The target is an antibiotic biosynthesis monooxygenase from Pseudomonadota.

Target sequence: MKQILVTYTTKPEWAEENARLVSDVFSELHERAPGGLAYLVLRRDDGTFLHLFRQENGAPALSESEAFRTFQKNISERCRDRPVAAEVAVVGSYGDVSAVD

Starting minibinder sequence: SQERRRALERLRRLIQELKELAEDFRRSQNDDGFFSMFNYLLRISQLLNEEQSRELRQALNAFVSAEDPEERSRLHRRFVEVLDRIEREAEQQ

Folding the sequences together gives this model.
């Protein structure tokens, strides 16, 4: 199944706010718990964010999320390097990659 | 068949929604809607063959990467033409 990887780098002063906006998206997703969506966001020390998502045809669109619309608004103002998208395929996975702390 | 009709109707709706997002993106002079457009691309691609999917992805990437307003408008038109062709091909099956 095809997945999309979006990469961008925030301006240094915007990295924390961008992470907060992303965290709000995940709070909403955990509350609503929609099926058919897989979504992971990673942040590098240099302010680069990697968004990996896969969405089934019948699943609610991320655009229906108010938190997601808020995250997307004015994103270019937060970026040093604009978003770039690529189609990716999973070569392998192991463990709970979303476990932090 | 009825399954074929339902698939065609879903494809048409997704294409229309993506066209609306792309028009908003073209006008906005920022990257609002970038993620949403690729989200729709994934949904549409599940209904396409590999050649169609590659063409659509390439056209969308070219369009969203354009920084010059005139180039963006040109690539937007090309992107819409690809979507229209895909829809016509589906109707002819």
């Amino acid at each position: 199944m095809k997945q999309i990887l979006v990469t961008y780098t925030t301006k240094p002063e915007w990295a924390e706010e961008n992470a907060r906006l992303v965290s709000d998206v995940f709070s909403e997703l955990h509350e609503r718990a929609p099926g058919g969506l897989a979504y992971l966001v990673l942040r590098r020390d240099d302010g680069t964010f990697l968004h990996l998502f896969r969405q089934e045809n019948g699943a609610p669109a991320l655009s229906e999320s108010e938190a997601f619309r808020t995250f997307q608004k004015n994103i270019s103002e937060r970026c040093r390097d604009r978003p770039v998208a690529a189609e990716v395929a999973v070569v392998g996975s192991y463990g709970d990659v979303s476990a932090v702390d | 068949s009825q399954e074929r009709r339902r698939a065609l109707e879903r494809l048409r709706r997704l294409i229309q929604e993506l066209k609306e997002l792309a028009e908003d993106f073209r006008r906005s002079q920022n990257d609002d809607g970038f993620f949403s457009m690729f989200n729709y691309l994934l949904r549409i691609s599940q209904l396409l063959n590999e050649e169609q999917s590659r063409e659509l992805r390439q056209a969308l990437n070219a369009f969203v990467s354009a920084e010059d307003p005139e180039e963006r408008s040109r690539l937007h038109r090309r992107f819409v033409e690809v979507l229209d062709r895909i829809e016509r091909e589906a109707e002819q099956q």

Every structure and binding effect described here is a computed prediction, not a measurement.

## Mutant 1: E50S

The swap E50S, in the binder's third helix, leaves predicted affinity about the same. Glu50 forms a salt bridge with target Lys2, whereas the short serine finds no lasting partner. The bridge apparently adds little, as is common for ion pairs that compete with water. The starting sequence remains the working design.

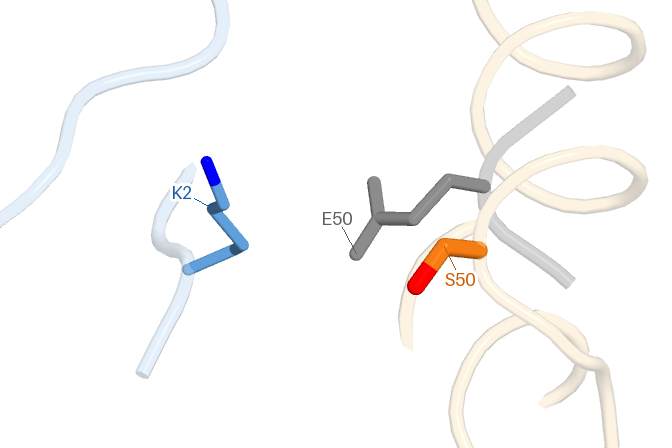
E50S beside target Lys2, with the old side chain in gray, the new one in orange and the target in blue. These views use one predicted model apiece and draw its polar contacts as dashes; the description keeps to bonds found in a majority of the models.

## Mutant 2: F34M and S36T

Together, F34M and S36T in helix 2 are predicted to stabilize the complex. Phe34 lies against target Val6, Pro83, Val84 and Ala85; the flexible methionine settles against Ile75 and Pro83. Thr36 keeps serine's hydrogen bonds to target Gln72 and adds contact with Ser63. Nearby, binder Asn30 gains a backbone hydrogen bond with target Asn74. This mutant cannot divide the credit between the swaps, and both enter the working design.

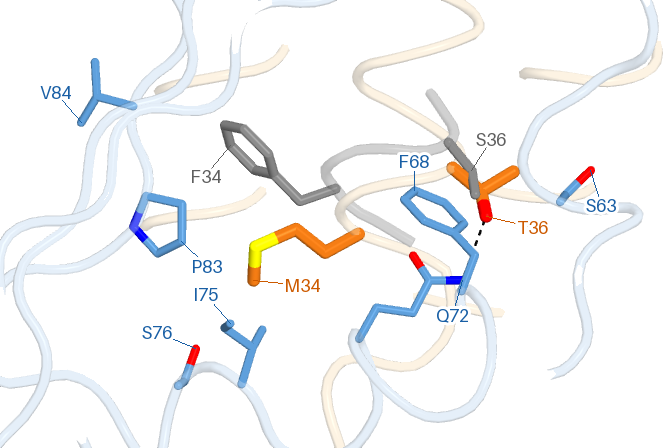
F34M and S36T with target Ser63, Gln72, Ile75 and Pro83.

## Mutant 3: F38H

Predicted affinity falls sharply with F38H in helix 2. Phe38 covers target Val6, Pro83 and Ala85, but histidine reaches only Ala85, and binder Met34 and Phe35 also lose some packing. A smaller, polar ring probably suits this nonpolar patch poorly. Phe38 stays.

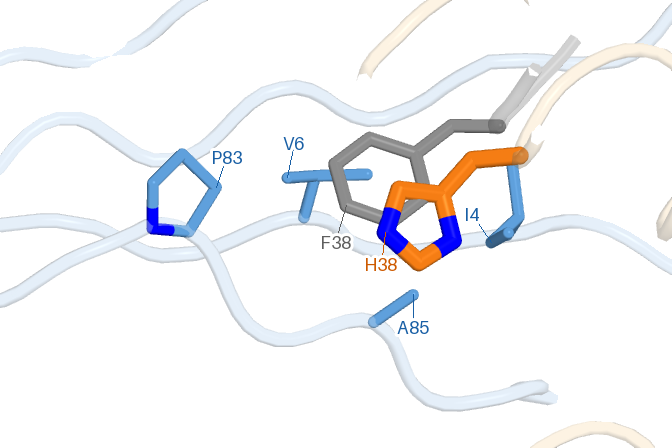
F38H with target Ile4, Val6, Pro83 and Ala85.

## Mutant 4: R43K and L48I

Combining R43K in helix 2 with L48I in the following loop is expected to reduce affinity. Arg43 rests against target Gln55, which lysine only grazes, and binder Asn39 loses its hydrogen bond to that same glutamine. Leu48 hardly reaches target Lys2, and isoleucine has no stable contact. A looser hold on Gln55 is a plausible cause, though neither swap is tested alone. Both are discarded.

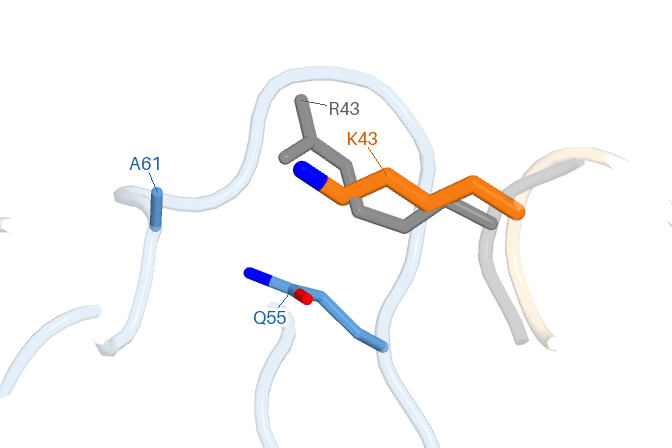
R43K with target Gln55 and Ala61.

## Mutant 5: R57M

With R57M in helix 3, predicted affinity holds steady. Methionine gives up arginine's salt bridge to target Glu87, keeps its contact with Ala85 and Ala86, and lies against Ile4 and Glu87. The added packing may offset the lost charge pair. The working design retains Arg57.

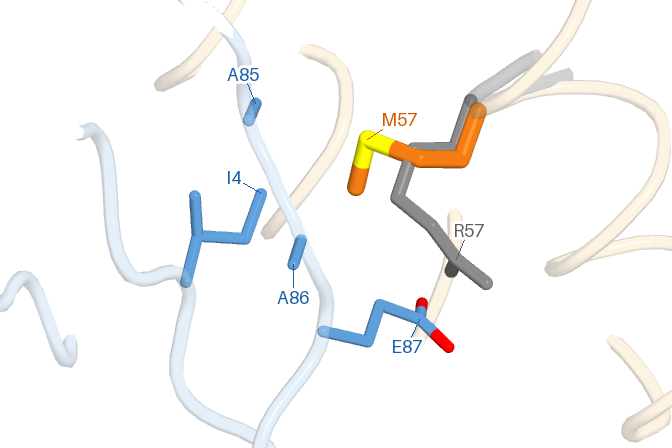
R57M with target Ile4, Ala85, Ala86 and Glu87.

## Mutant 6: F35I

The helix 2 swap F35I is predicted to destabilize the complex severely. Phe35 fills a target pocket lined by Val6, Tyr8, His51, Phe53, Phe68, Phe71, Gln72 and Pro83. Isoleucine keeps only the valine and the phenylalanines as partners, and the binder shifts on the target. Hydrophobicity alone seems insufficient here: a short, branched side chain lacks the reach and flat face of a ring. The swap is rejected.

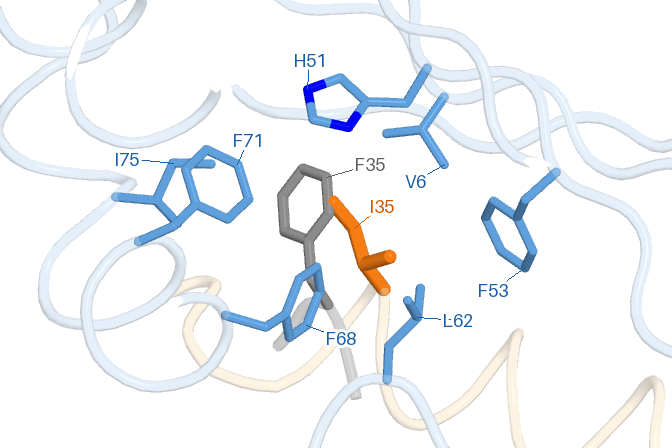
F35I with target Val6, His51, Phe53, Phe68 and Phe71.

## Mutant 7: R10V

R10V, in helix 1, has no appreciable effect on predicted affinity. Arg10 only brushes target Asn57, and valine makes no persistent contact, so the position appears peripheral. The working design is unchanged.

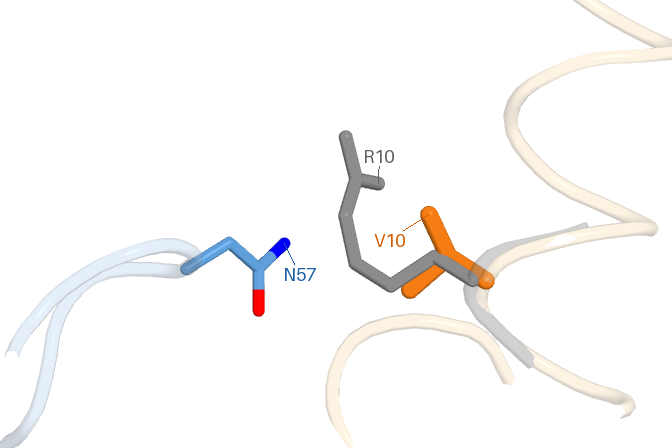
R10V with target Asn57.

## Mutant 8: N39Y

Predicted affinity rises with N39Y in helix 2. Asn39 offers just a hydrogen bond to target Gln55. Tyrosine preserves it, spreads over target Gln55, Pro60 and Leu62, and hydrogen-bonds to the backbone of Ala61. The likely benefit is that a larger side chain covers nonpolar surface that asparagine leaves mostly unused. Tyr39 joins the working design.

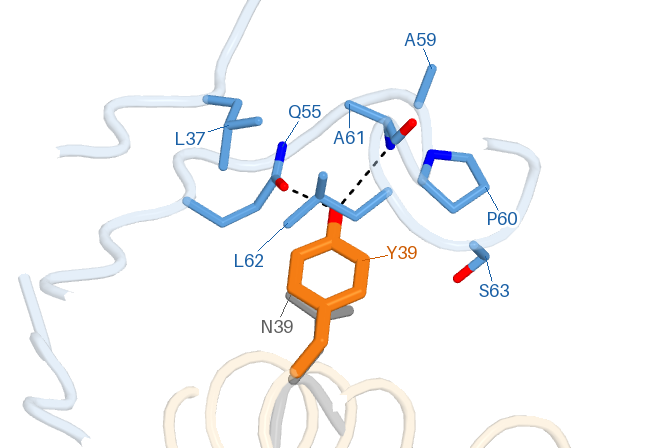
N39Y with target Gln55, Pro60, Ala61 and Leu62.

## Mutant 9: R10N and D32Y

Pairing R10N in helix 1 with D32Y in the loop before helix 2 leaves predicted affinity essentially unchanged. The binder loses Arg10's glancing contact with target Gly58 and Asp32's salt bridge with target Arg69, and neither replacement engages the target steadily. This bridge, too, looks dispensable. Neither swap is kept.

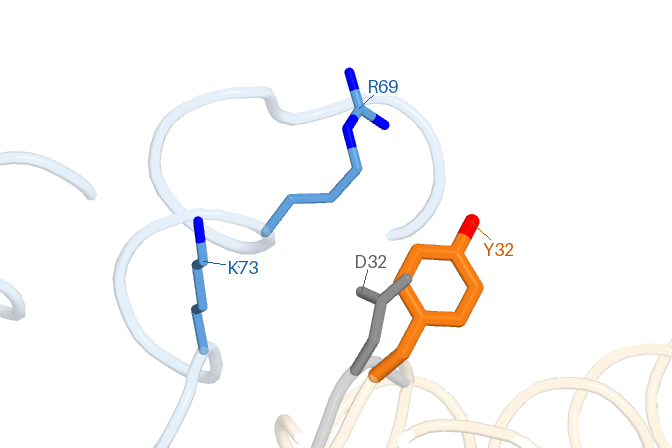
D32Y with target Arg69 and Lys73.

## Mutant 10: F35N

F35N is expected to reduce affinity greatly. Asparagine retains the backbone hydrogen bond to target Gln72 and contact with Phe71 and Gln72, but abandons the rest of the pocket, including Val6, Tyr8, His51 and Phe68. As with isoleucine, the pocket is probably underfilled, now with the added cost of a polar amide in nonpolar surroundings. Phe35 remains.

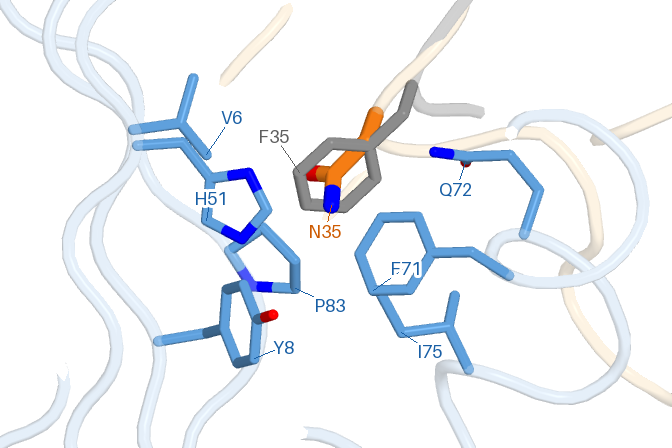
F35N with target Val6, Tyr8, His51, Phe71 and Gln72.

## Mutant 11: D32S

The loop swap D32S is predicted to neither stabilize nor destabilize the complex. Serine drops the salt bridge to target Arg69 and puts nothing in its place. This single swap supports the inference from mutant 9 that the bridge contributes little. Asp32 stays in the working design.

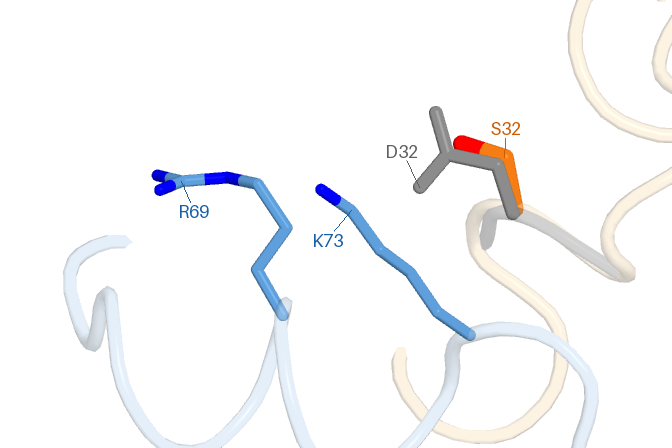
D32S with target Arg69 and Lys73.

## Mutant 12: M34E and L42I

Predicted affinity falls steeply when helix 2 carries both M34E and L42I. Glu34 gains a salt bridge to target Arg82 but loses methionine's packing against Ile75 and Pro83. Ile42 keeps leucine's contacts with target Gln3, Ile4, Phe53 and Arg54, losing Gln55. Placing a charge at a nonpolar site is the more obvious suspect, although β-branched isoleucine also suits a helix less well than leucine. The effects cannot be separated, and both swaps are dropped.

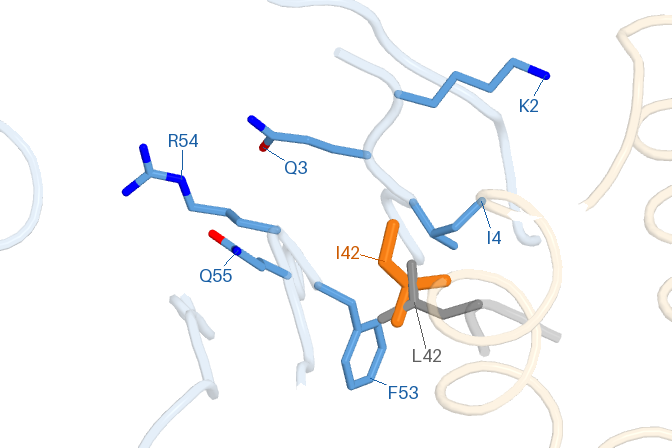
L42I with target Gln3, Ile4, Phe53, Arg54 and Gln55.

## Mutant 13: T36S and Y39N

Restoring two starting residues through T36S and Y39N is predicted to destabilize the complex. Ser36 hydrogen-bonds to target Gln72 just as threonine does. Asn39 still bonds to target Gln55 and touches Leu62, but no longer reaches Pro60 or Ala61. Given mutant 8, removing tyrosine could account for the result, while threonine's own contribution remains unresolved. The working design keeps Thr36 and Tyr39.

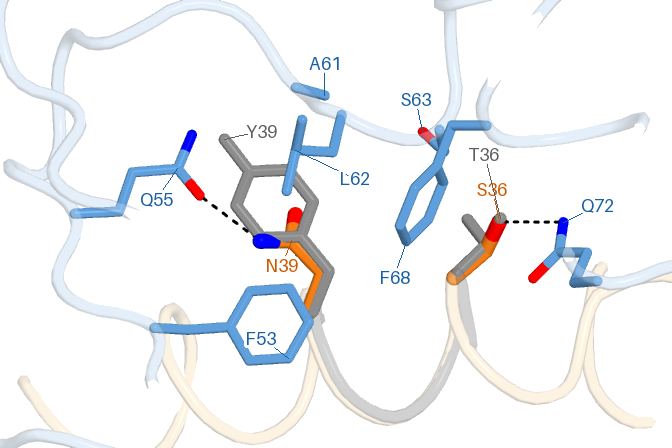
T36S and Y39N with target Gln55, Ala61, Leu62 and Gln72.

## Mutant 14: E50S and R57T

Two helix 3 swaps, E50S and R57T, together leave predicted affinity where it was. Binder position 50 now has no regular partner as either glutamate or serine. Thr57 loses arginine's salt bridge to target Glu87 and only skims Ala85 and Ala86. As in mutant 5, that bridge seems unnecessary. The pair is not adopted.

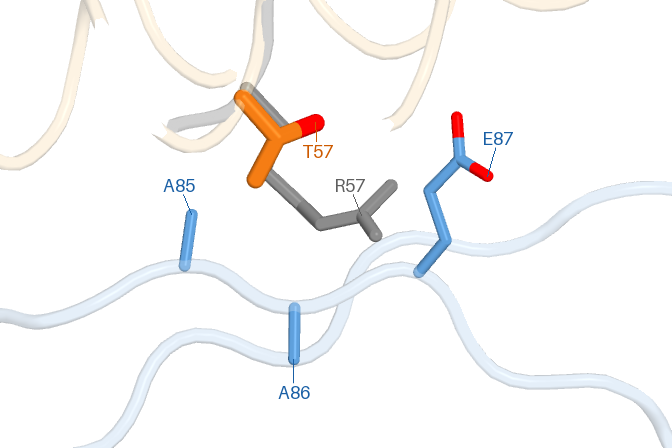
R57T with target Ala85, Ala86 and Glu87.

## Mutant 15: M34F

The reversion M34F is expected to reduce affinity. Phenylalanine returns to target Val6, Pro83, Val84 and Ala85, giving up Ile75 and a backbone hydrogen bond to Gln72. The binder's Asn30 and Asp31 also lose hydrogen bonds to target Asn74 and Ile75. This isolates one swap from mutant 2 and suggests that methionine helps by reaching Ile75 while letting the adjacent binder loop sit against the target. Met34 is retained.

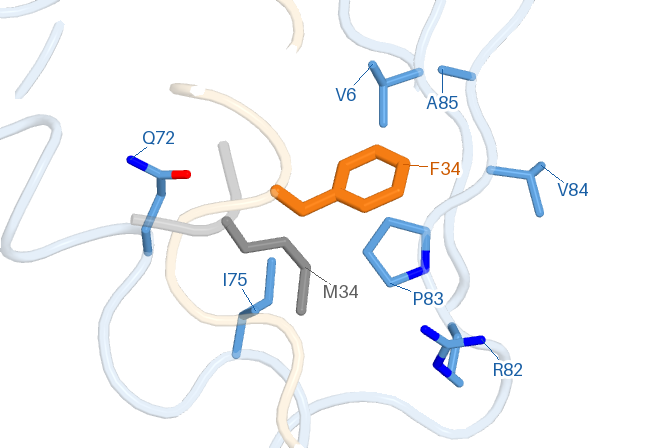
M34F with target Val6, Gln72, Ile75, Pro83, Val84 and Ala85.

## Mutant 16: D31Y and L42R

D31Y in the loop and L42R in helix 2 are jointly predicted to destabilize the complex to a large degree. Asp31 lies along target Asn74, Ile75 and Ser76, hydrogen-bonding to the last two; tyrosine trades all this for contact with Pro83. Arg42 leaves leucine's site around target Ile4 and Phe53 and scarcely reaches Lys2. Either the lost polar network or the lost hydrophobic packing could be responsible. Neither swap goes forward.

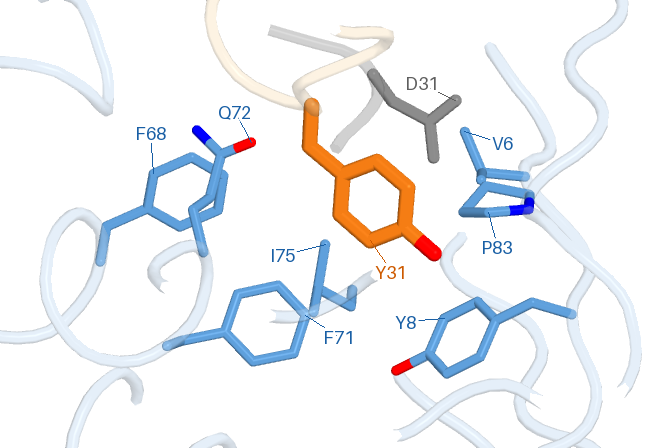
D31Y with target Gln72, Ile75 and Pro83, the old binder superimposed on the new pose.

## Mutant 17: D31S and D32Y

With the adjacent loop swaps D31S and D32Y, predicted affinity falls. Ser31 makes a backbone hydrogen bond with target Asn74 but lacks aspartate's bonds to Ile75 and Ser76. Tyr32 exchanges the salt bridge to target Arg69 for contact with Lys73. Because binder position 32 tolerates change in mutants 9 and 11, losing Asp31 is the likelier cause. Both aspartates stay.

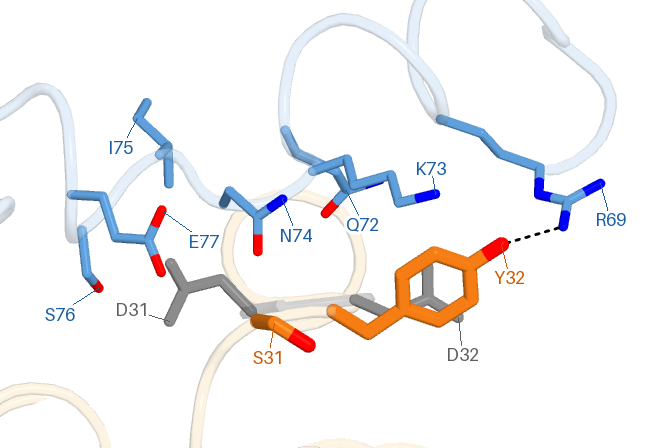
D31S and D32Y with target Arg69, Lys73, Asn74, Ile75 and Ser76.

## Mutant 18: Y39L

Predicted affinity hardly moves with Y39L. Leucine cannot make tyrosine's hydrogen bonds to target Gln55 and Ala61, but nestles against Phe53, Leu62 and Phe68. Nonpolar coverage, which both residues supply better than asparagine, may therefore matter more here than any particular hydrogen bond. The working design keeps Tyr39.

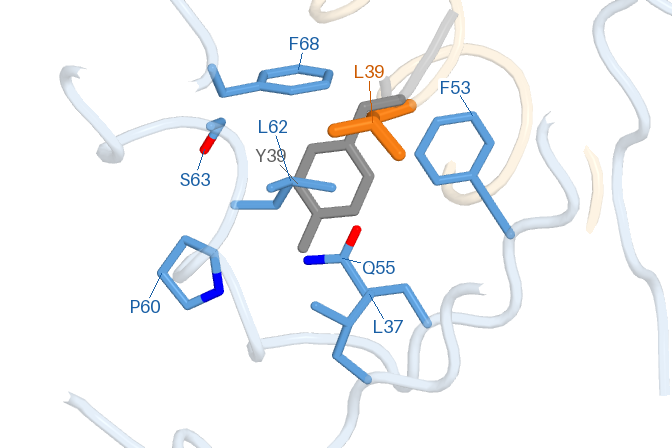
Y39L with target Phe53, Gln55, Pro60, Leu62 and Phe68.

## Mutant 19: R57T

On its own, R57T is expected to enhance affinity. Threonine sits against target Ala85, giving up Ala86 and the salt bridge to Glu87. Meanwhile binder Tyr39 moves its hydrogen bond from target Gln55 to Glu56 and gains contact with Phe53. That adjustment may help, but the contacts do not clearly explain the gain, or its absence alongside E50S in mutant 14. Thr57 enters the working design.

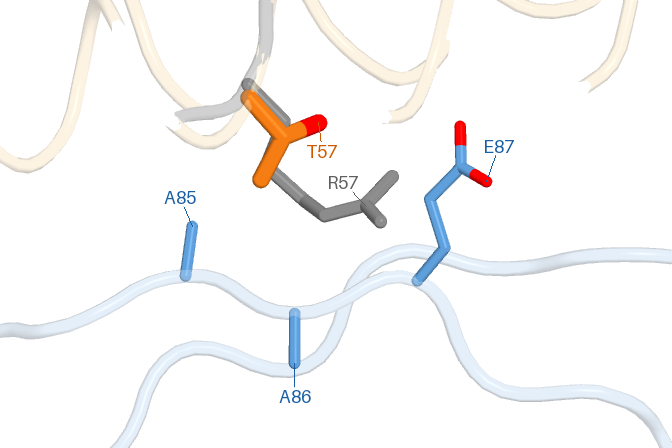
R57T beside target Ala85, Ala86 and Glu87.

## What the target asks of a binder

The best design overall is mutant 19, which carries F34M, S36T, N39Y and R57T. Its predicted affinity is far above that of the starting design, and its interface is modelled with confidence.

Final sequence: SQERRRALERLRRLIQELKELAEDFRRSQNDDGMFTMFYYLLRISQLLNEEQSRELTQALNAFVSAEDPEERSRLHRRFVEVLDRIEREAEQQ

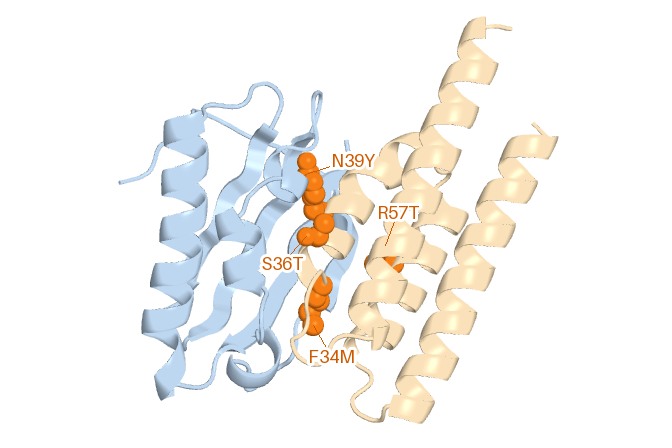
The final complex, with the target in pale blue, the binder in pale orange and side chains that differ from the start as orange spheres.

The predictions favor a hydrophobic face on binder helix 2. Phe35 fills the target pocket around Tyr8, His51, Phe68 and Phe71, and Phe38 covers target Val6, Pro83 and Ala85. Binder position 34 prefers flexible methionine to phenylalanine, and position 39 prefers tyrosine or leucine to asparagine. Leu42, against target Ile4 and Phe53, is prudent to keep, although its replacements appear only in double mutants.

Around this face, the predictions favor compact polar residues: Asp31 bonded to target Ile75 and Ser76, and Thr57 beside target Ala85, whose benefit appears with binder Glu50 retained. At binder position 36, either threonine or serine can hydrogen-bond to target Gln72. Salt bridges to target Lys2, Arg69 and Glu87 seem to add little predicted affinity. The changes to avoid are smaller or more polar side chains at binder positions 35 and 38 and, with less certainty, charges at 34 or 42 and the loss of Asp31.